# Shaping a Minibinder for a Hint Domain

We start with a helical minibinder of 65 residues, set against a Hint domain-containing protein from Pseudophaeobacter.

Target: MKSQAPWPAGSLLATPAKRPHHPPPEVNDTQTISIGFLPGTLLLTRRGDCKVETLRPGDSIISRDLGLVSCLAVEQHLSTTKAIWFAPGSLGDSRPDCDVILPADQQVLLRDWRAKAIFGKPQALARAASLVDGEFICDLGLRQMTLTVLRFSRPHIIYASGLEVAAARAALSAQSRITTQSRITAPCA

Starting binder: QSVYELLREFGVEDDDEELRVRQILRGYKNGSLIYIVLWEIFKNDLRRRLGEEKAEELIRALKAQ

Structure prediction before any mutation:
């Protein structure tokens, strides 16, 4: 059954089929993973921008916090979650440099006027959904999508079409989610 | 009159300010909590920068967009 907690988890626990990683059925589902990147999302790597679906364990990804870091695992998960569209420039300083779609729970680094005004800090992590304004950052509604998650030995901030986004660290065990239903949250650099 | 033209008329000339104001206005009208708060903060900033009379004039014009 399902690993970790707020598994209310239990709930939408229809098996998200096609997740071959289920030797221990971590929850259900989609369920436990609702962050990551859609096919076609460009991530900045040692070789420049690459579509996320072409990345493999061992690839060197550029991080904001440490420079080149090696990706330890690349996982794909079928998930149903809201998709949030970001217009070019919608997060300041010409970011992103082209349209980007992120799942609602993906954390993005804010470094513009929103961080100072709301959080009193020059930088803050915020969920993509919390930034929706209805014109430049829009909720496209629930979509079923395959999300690619990159795992690292430590949390990092990486670049998706110029947006700085939090990346997950490697799980400690199949249930390291321990029962913990919490999504892995990368700490800031 | 566009948000850009209004901001320039009242002495705001930064292109980043225009996009910021448009996002705040749309998010405020859309009912999004973060932008409702940011709208209040922005209005108070305008009052401090322009004085009450000019700020209220600009605020009314922006809300009419």
């Amino acid at each position: 059954m399902k690993s970790q907690a707020p598994w209310p988890a239990g709930s939408l626990l229809a098996t998200p089929a096609k997740r071959p990683h289920h030797p221990p059925p971590e929850v259900n589902d989609t369920q436990t993973i609702s962050i990551g990147f859609l096919p076609g999302t460009l991530l900045l790597t040692r070789r420049g921008d690459c579509k996320v679906e072409t990345l493999r364990p061992g690839d060197s990804i550029i991080s904001r916090d440490l420079g080149l870091v090696s990706c330890l695992a690349v996982e794909q998960h079928l998930s149903t979650t809201k998709a949030i569209w970001f217009a070019p420039g919608s997060l300041g300083d010409s970011r992103p440099d082209c349209d980007v779609i992120l799942p609602a729970d993906q954390q993005v680094l804010l470094r513009d006027w929103r961080a100072k005004a709301i959080f009193g800090k020059p930088q803050a992590l915020a969920r993509a959904a919390s930034l929706v304004d209805g014109e430049f950052i829009c909720d496209l509604g629930l979509r079923q999508m395959t999300l690619t998650v990159l795992r690292f030995s430590r949390p990092h901030i990486i670049y998706a079409s110029g947006l700085e986004v939090a990346a997950a660290r490697a799980a400690l065990s199949a249930q390291s989610r321990i029962t913990t239903q919490s999504r892995i949250t990368a700490p800031c650099a | 009159q566009s948000v850009y033209e209004l901001l320039r008329e009242f002495g705001v000339e930064d292109d980043d300010e225009e996009l910021r104001v448009r996002q705040i206005l749309r998010g405020y009208k859309n009912g999004s909590l973060i932008y409702i708060v940011l709208w209040e903060i922005f209005k108070n900033d305008l009052r401090r920068r322009l004085g009450e009379e000019k700020a209220e004039e600009l605020i009314r014009a922006l809300k009419a967009q």

Every structure and outcome here comes from model prediction, not from experiment.

The binder presents its second and third helices. Helix 2 follows the target loop that includes Asp133, Glu135 and Phe136, and also touches target Trp113. Helix 3 rests against target Trp113, Ala117 and Ile118, and extends Tyr35 toward target Arg114 and Leu131.

Each variant is compared with the parent sequence, meaning the best design so far. All substitutions are in the binder.

## 1. Gln23→Phe/Tyr35→His

This variant comes out far behind in the prediction, with no reliable placement. In the parent, Gln23 hydrogen-bonds to target Asp133 and the Ser90 backbone, and Tyr35 to target Arg114 and the Leu131 backbone. Phenylalanine cannot form such bonds and histidine has less reach, so either could be responsible.

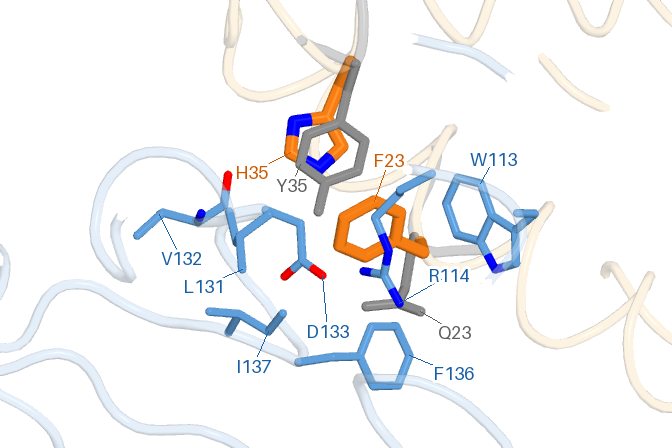
Gln23→Phe/Tyr35→His overlaid on the parent pose, with old side chains gray, new ones orange, and target residues including Arg114, Leu131 and Asp133 blue. Only one of the repeated predictions is pictured each time, with dashes for its possible hydrogen bonds; a bond that most other predictions lack is treated as absent in the text.

## 2. Leu19→Tyr/Arg20→Ser

Predicted affinity is lower, and the pose is uncertain. Binder Leu19 normally leans against target Phe136, and Arg20 against target Trp113. Tyrosine may be too bulky for the first site, or serine too short to cover the second.

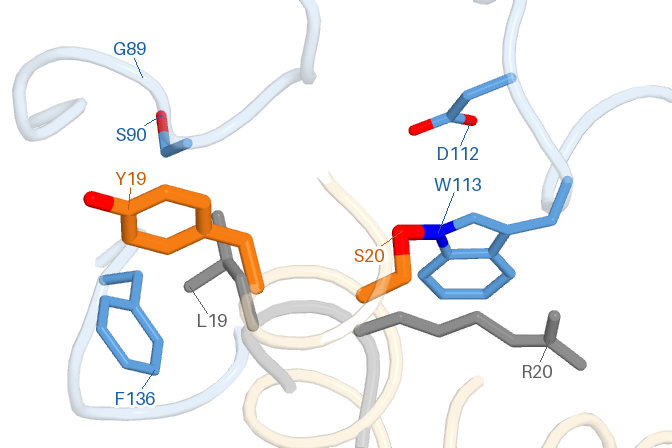
Leu19→Tyr/Arg20→Ser near target Trp113 and Phe136.

## 3. Arg22→Met/Gly27→Ser

Predicted binding is greatly reduced, and no dependable pose emerges. Methionine cannot keep the salt bridge from binder Arg22 to target Glu135. Binder Gly27 makes a backbone-to-backbone hydrogen bond with target Asp133, a close approach that even serine might obstruct.

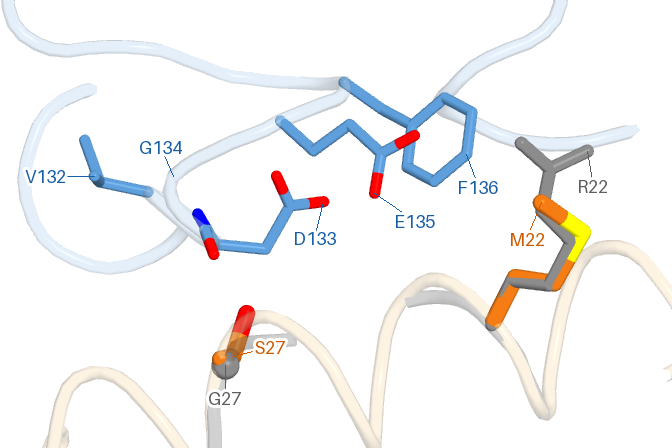
Arg22→Met/Gly27→Ser on the parent pose, beside target Asp133, Glu135 and Phe136.

## 4. Arg22→Phe/Arg26→Lys

Predicted affinity falls, and the placement is unresolved. Both parent arginines form salt bridges with target Glu135. Phenylalanine removes one charge, while lysine keeps the other but lacks arginine's broad hydrogen-bonding group, which plausibly weakens the pairing.

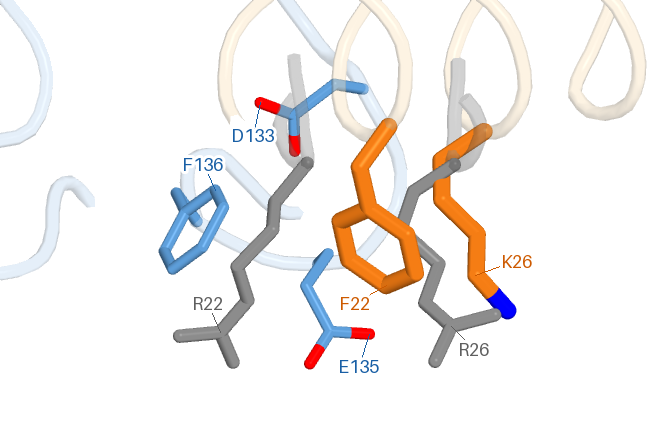
Arg22→Phe/Arg26→Lys beside target Glu135 and Phe136.

## 5. Arg20→Gln/Ile24→Val

The pair is predicted to be deleterious. Both positions touch target Trp113 before and after, so the contacts offer no clear explanation. The smaller side chains may simply cover the ring less well.

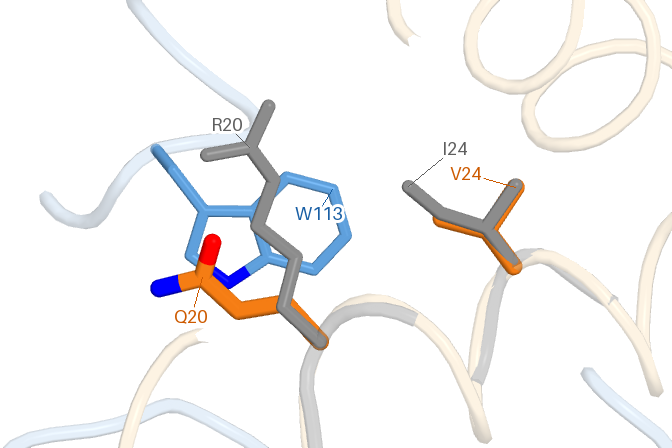
Arg20→Gln/Ile24→Val at target Trp113, with the parent overlaid on the variant's pose.

## 6. Leu38→Ala/Arg49→Trp

Predicted binding is improved, and this becomes the parent sequence. Ala38 keeps the contact with target Trp113 but gives up target Ile118, as does binder Val37. Meanwhile, binder Ile34 gains target Leu131, and Tyr35 gains target Trp113.

Perhaps the smaller side chain lets helix 3 settle differently. Position 49 has no consistent target contact before or after, but we cannot exclude a contribution from it.

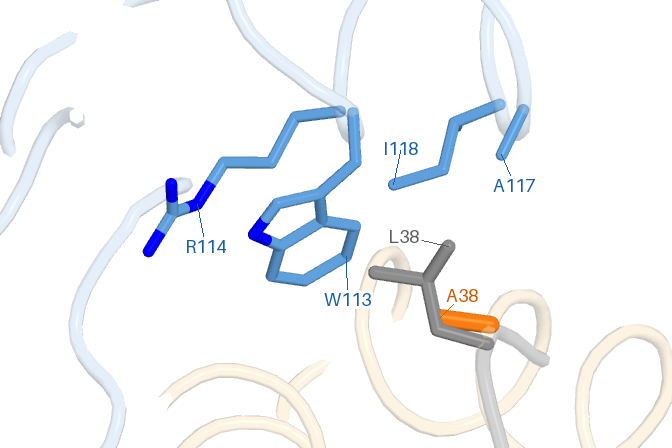
Leu38→Ala near target Trp113, Ala117 and Ile118.

## 7. Leu19→Phe/Gln23→Glu/Ile34→Ala

Predicted affinity drops steeply, leaving no trustworthy pose. Glutamate puts a negative charge where binder Gln23 bonds to target Asp133, inviting repulsion. Alanine trims the side chain that meets target Arg114, Ile118 and Leu131, and phenylalanine adds bulk beside target Phe136. Any of these could matter.

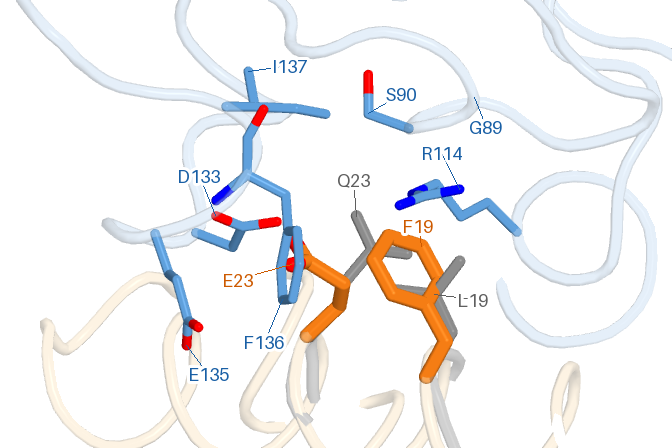
Gln23→Glu and Leu19→Phe on the parent pose, near target Ser90, Asp133 and Phe136.

## 8. Gln23→Arg/Ser32→Gln

The prediction puts this variant far behind, without a settled pose. Arginine might seem a natural partner for target Asp133, but in this parent Gln23 also bonds to the positively charged target Arg114. Size and charge may both be awkward there. Binder Ser32 only grazes target Ser130 and Val132, making position 23 the likelier cause.

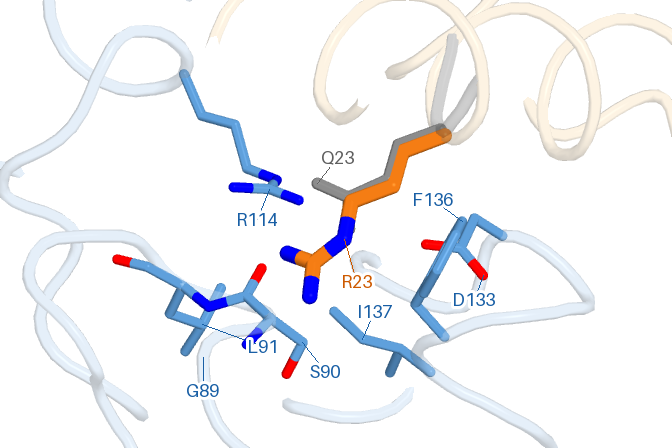
Gln23→Arg on the parent pose, among target Ser90, Arg114 and Asp133.

## 9. Arg22→Tyr/Ala38→Lys

These substitutions are predicted to be strongly deleterious, and the binder has no convincing placement. Tyrosine forfeits the salt bridge to target Glu135. Lysine brings a long, charged side chain to where a methyl group meets target Trp113, probably a poor fit near target Arg114.

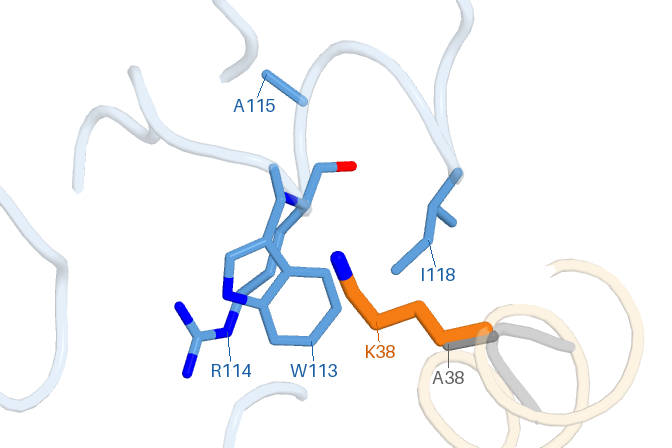
Ala38→Lys on the parent pose, near target Trp113, Arg114 and Ile118.

## 10. Glu17→Gln/Leu58→Met

Predicted affinity rises, and both substitutions carry forward. The pose shifts. Where Glu17 had no lasting contact, Gln17 touches target Leu13 and hydrogen-bonds to its backbone. Binder Arg20 and Val21 also reach target Leu13, and Arg20 bonds to the target's Leu12 backbone.

Unlike glutamate, glutamine can donate a hydrogen bond, which may help recruit this loop. Position 58, in helix 4, stays out of contact, and its share is unknown.

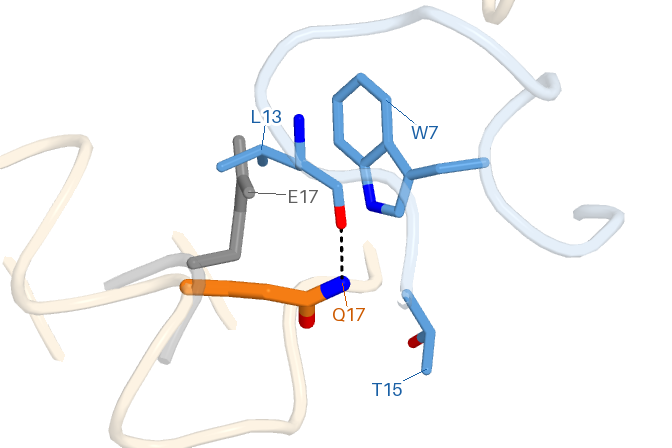
Glu17→Gln near target Trp7, Leu13 and Thr15, with the parent overlaid on the variant's pose.

## 11. Ile34→Val/Arg48→Val

Here predicted binding is reduced. Val34 keeps target Ile118 and adds target Ser130, while position 48 loses a faint touch on target Ser11. Binder Arg20 gains a bond to the target's Ala14 backbone, but Ala38 parts from target Trp113. Looser packing along helix 3 is one possible reading.

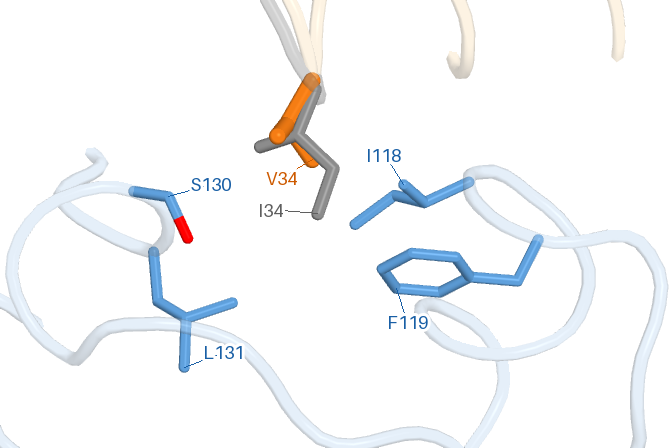
Ile34→Val near target Ile118, Ser130 and Leu131.

## 12. Leu6→Ile/Val12→Ile/Lys54→Arg

This variant comes out ahead in the prediction and replaces the parent sequence. Binder Val12, in a loop, only skims target Trp7 and Leu13, whereas the larger Ile12 nestles against both. Binder Arg20 adds a bond to the target's Ala14 backbone.

Better hydrophobic filling is a reasonable explanation, though positions 6 and 54, which make no regular target contact, change too.

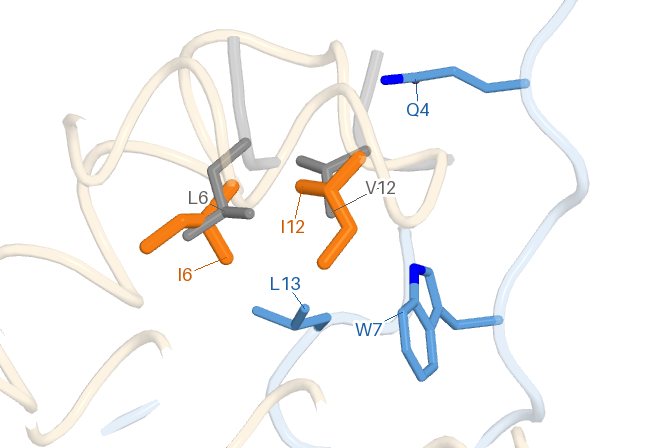
Val12→Ile and Leu6→Ile, with target Gln4, Trp7 and Leu13.

## 13. Gln23→Lys/Tyr35→Glu

Predicted affinity is much lower, and no firm pose is found. Lysine cannot reproduce the amide that links target Ser90 and Asp133. Glutamate removes the ring lying among target Trp113, Leu131 and Val132, and brings a like charge near target Asp133.

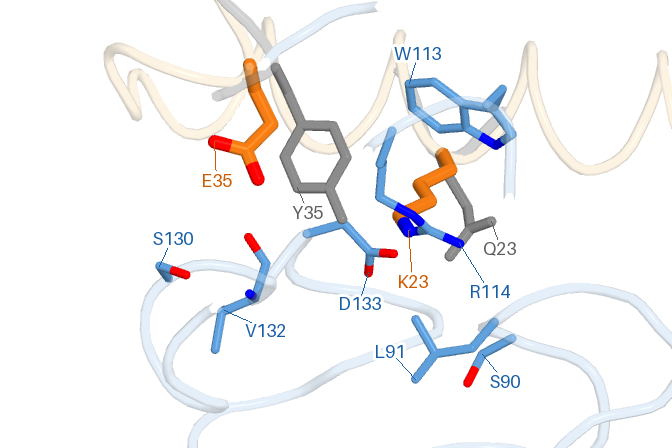
Gln23→Lys/Tyr35→Glu on the parent pose, near target Ser90, Trp113, Arg114 and Asp133.

## 14. Ser32→Asn/Val37→Glu

Predicted binding is essentially unchanged, so the parent stays. Asn32 keeps serine's bond to the target's Val132 backbone and adds one to the Ser130 backbone. Glu37 newly touches target Ile118, and binder Asn30 and Ile34 gain contacts too. New polar contacts may only repay the cost of displacing water.

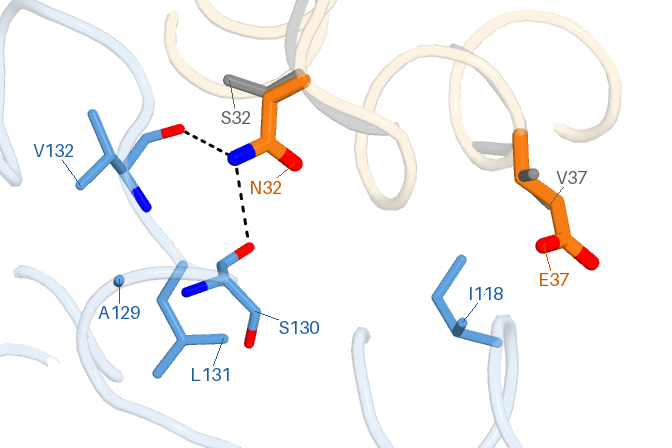
Ser32→Asn/Val37→Glu near target Ile118, Ser130 and Val132.

## 15. Asp14→Ala/Tyr35→Phe

Predicted affinity falls sharply. Phe35 still touches target Trp113, Leu131 and Asp133, but the hydrogen bonds to target Arg114 and the Leu131 backbone disappear. Binder Arg20, Ser32 and Ala38 also lose contacts, although Asn30 gains one. Position 14 makes no stable target contact either way, so the missing tyrosine hydroxyl is the leading suspect.

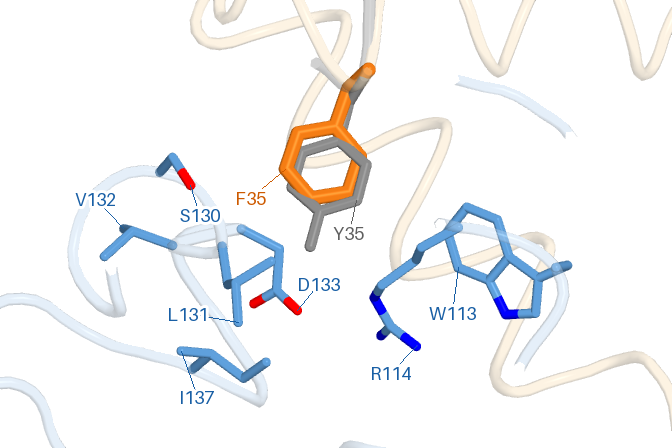
Tyr35→Phe among target Trp113, Arg114, Leu131 and Asp133.

## 16. Gln23→Glu/Arg26→His

Predicted binding is severely reduced, with the pose left undetermined. Glutamate again faces target Asp133, and histidine, short and mostly neutral, is unlikely to sustain the salt bridge to target Glu135. Both make the binder less complementary to this acidic loop.

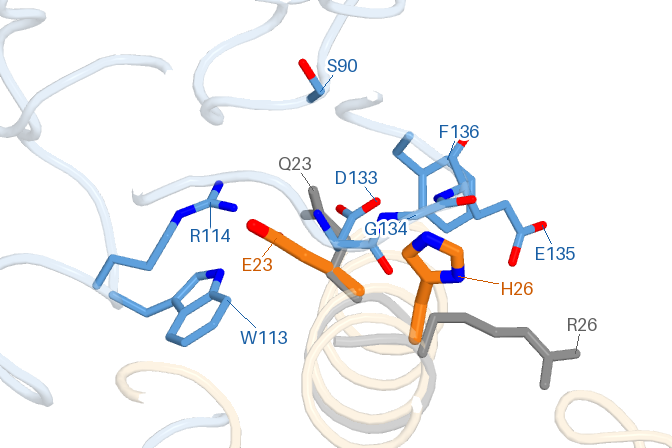
Gln23→Glu/Arg26→His on the parent pose, beside target Asp133 and Glu135.

## 17. Arg20→Asp/Trp49→Gln

This pair finishes far behind in the prediction. Asp20 gains a salt bridge to target Arg114 and a hydrogen bond to target Trp113, but loses arginine's bonds to the target's Leu12 and Ala14 backbone. Binder Ile12 and Val21 release target Leu13, and Gly27 loses its bond to target Asp133.

Trp49 by now lies against target Trp7 and Pro8. Gln49 keeps those contacts with a smaller surface, and binder Arg48 gains a bond to target Ser11. The new polar links apparently cannot cover the losses.

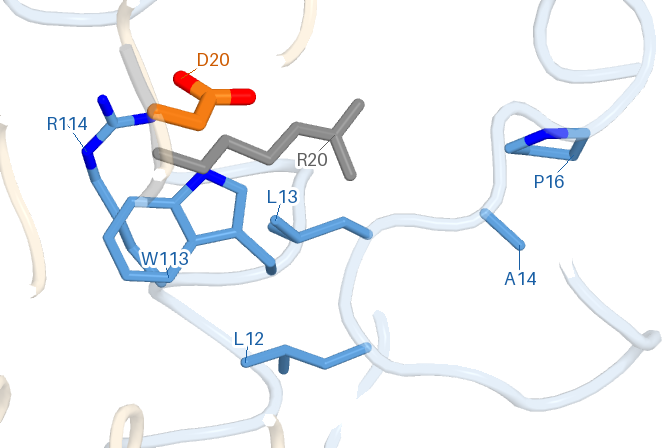
Arg20→Asp near target Leu12, Leu13, Ala14, Trp113 and Arg114.

## 18. Leu25→Val/Ser32→Asn

The change is predicted to be neutral and is not kept. Position 25 remains away from the target. Asn32 again bonds to the backbone of target Ser130 and Val132, and binder Ile34 picks up target Ser130, without evident benefit.

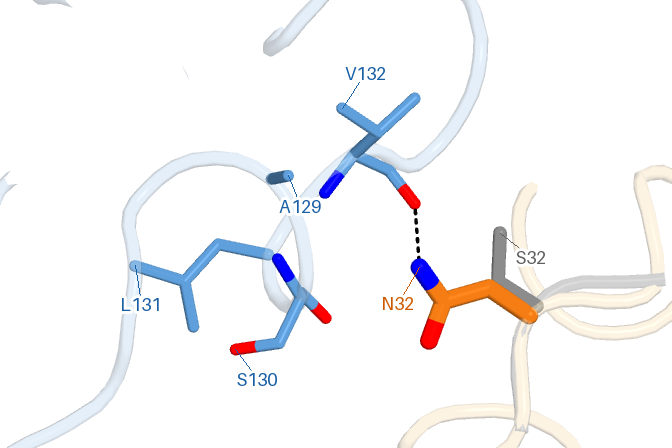
Ser32→Asn near target Ser130, Leu131 and Val132.

## What this target wants

The best design is variant 12, which also inherits the substitutions of variants 6 and 10. Its predicted binding is greatly improved over the start, and its interface is modelled with confidence.

Final binder: QSVYEILREFGIEDDDQELRVRQILRGYKNGSLIYIVAWEIFKNDLRRWLGEERAEEMIRALKAQ

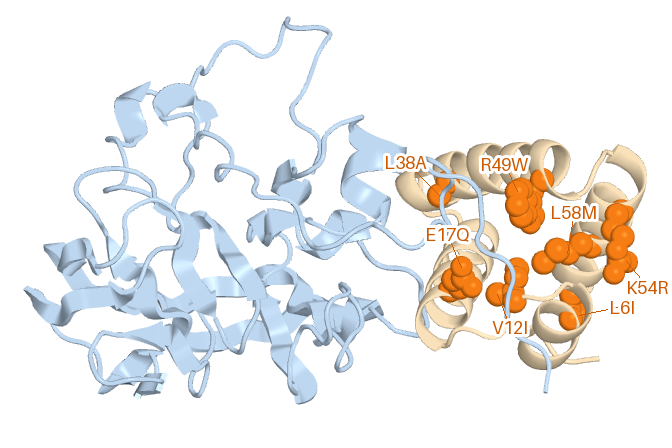
The final complex, with the target pale blue, the binder pale orange, and side chains that differ from the start as orange spheres.

Because substitutions always come in groups, our conclusions about individual positions are inferences.

The predictions favor a precise polar core: a neutral amide, Gln23, between target Ser90 and Asp133, and Tyr35, hydroxyl included, at target Arg114 and Leu131. Binder Arg22 and Arg26 supply positive charge for target Glu135, while Gly27 allows the backbones to meet.

Around that core, they favor well-sized hydrophobic groups: binder Leu19 at target Phe136, Ile24 and the small Ala38 at target Trp113, and Ile34 at target Ile118. They also favor engaging the target's N-terminal loop, with binder Ile12, Val21 and Trp49 covering target Trp7, Pro8 and Leu13, and Gln17 and Arg20 bonding to its backbone.

The predictions argue against charge or an aromatic ring at binder position 23, replacing Tyr35, removing the arginines at 20, 22 or 26, and putting lysine at 38. An extra hydrogen bond at position 32 brings no predicted gain, so added contacts alone are a poor guide.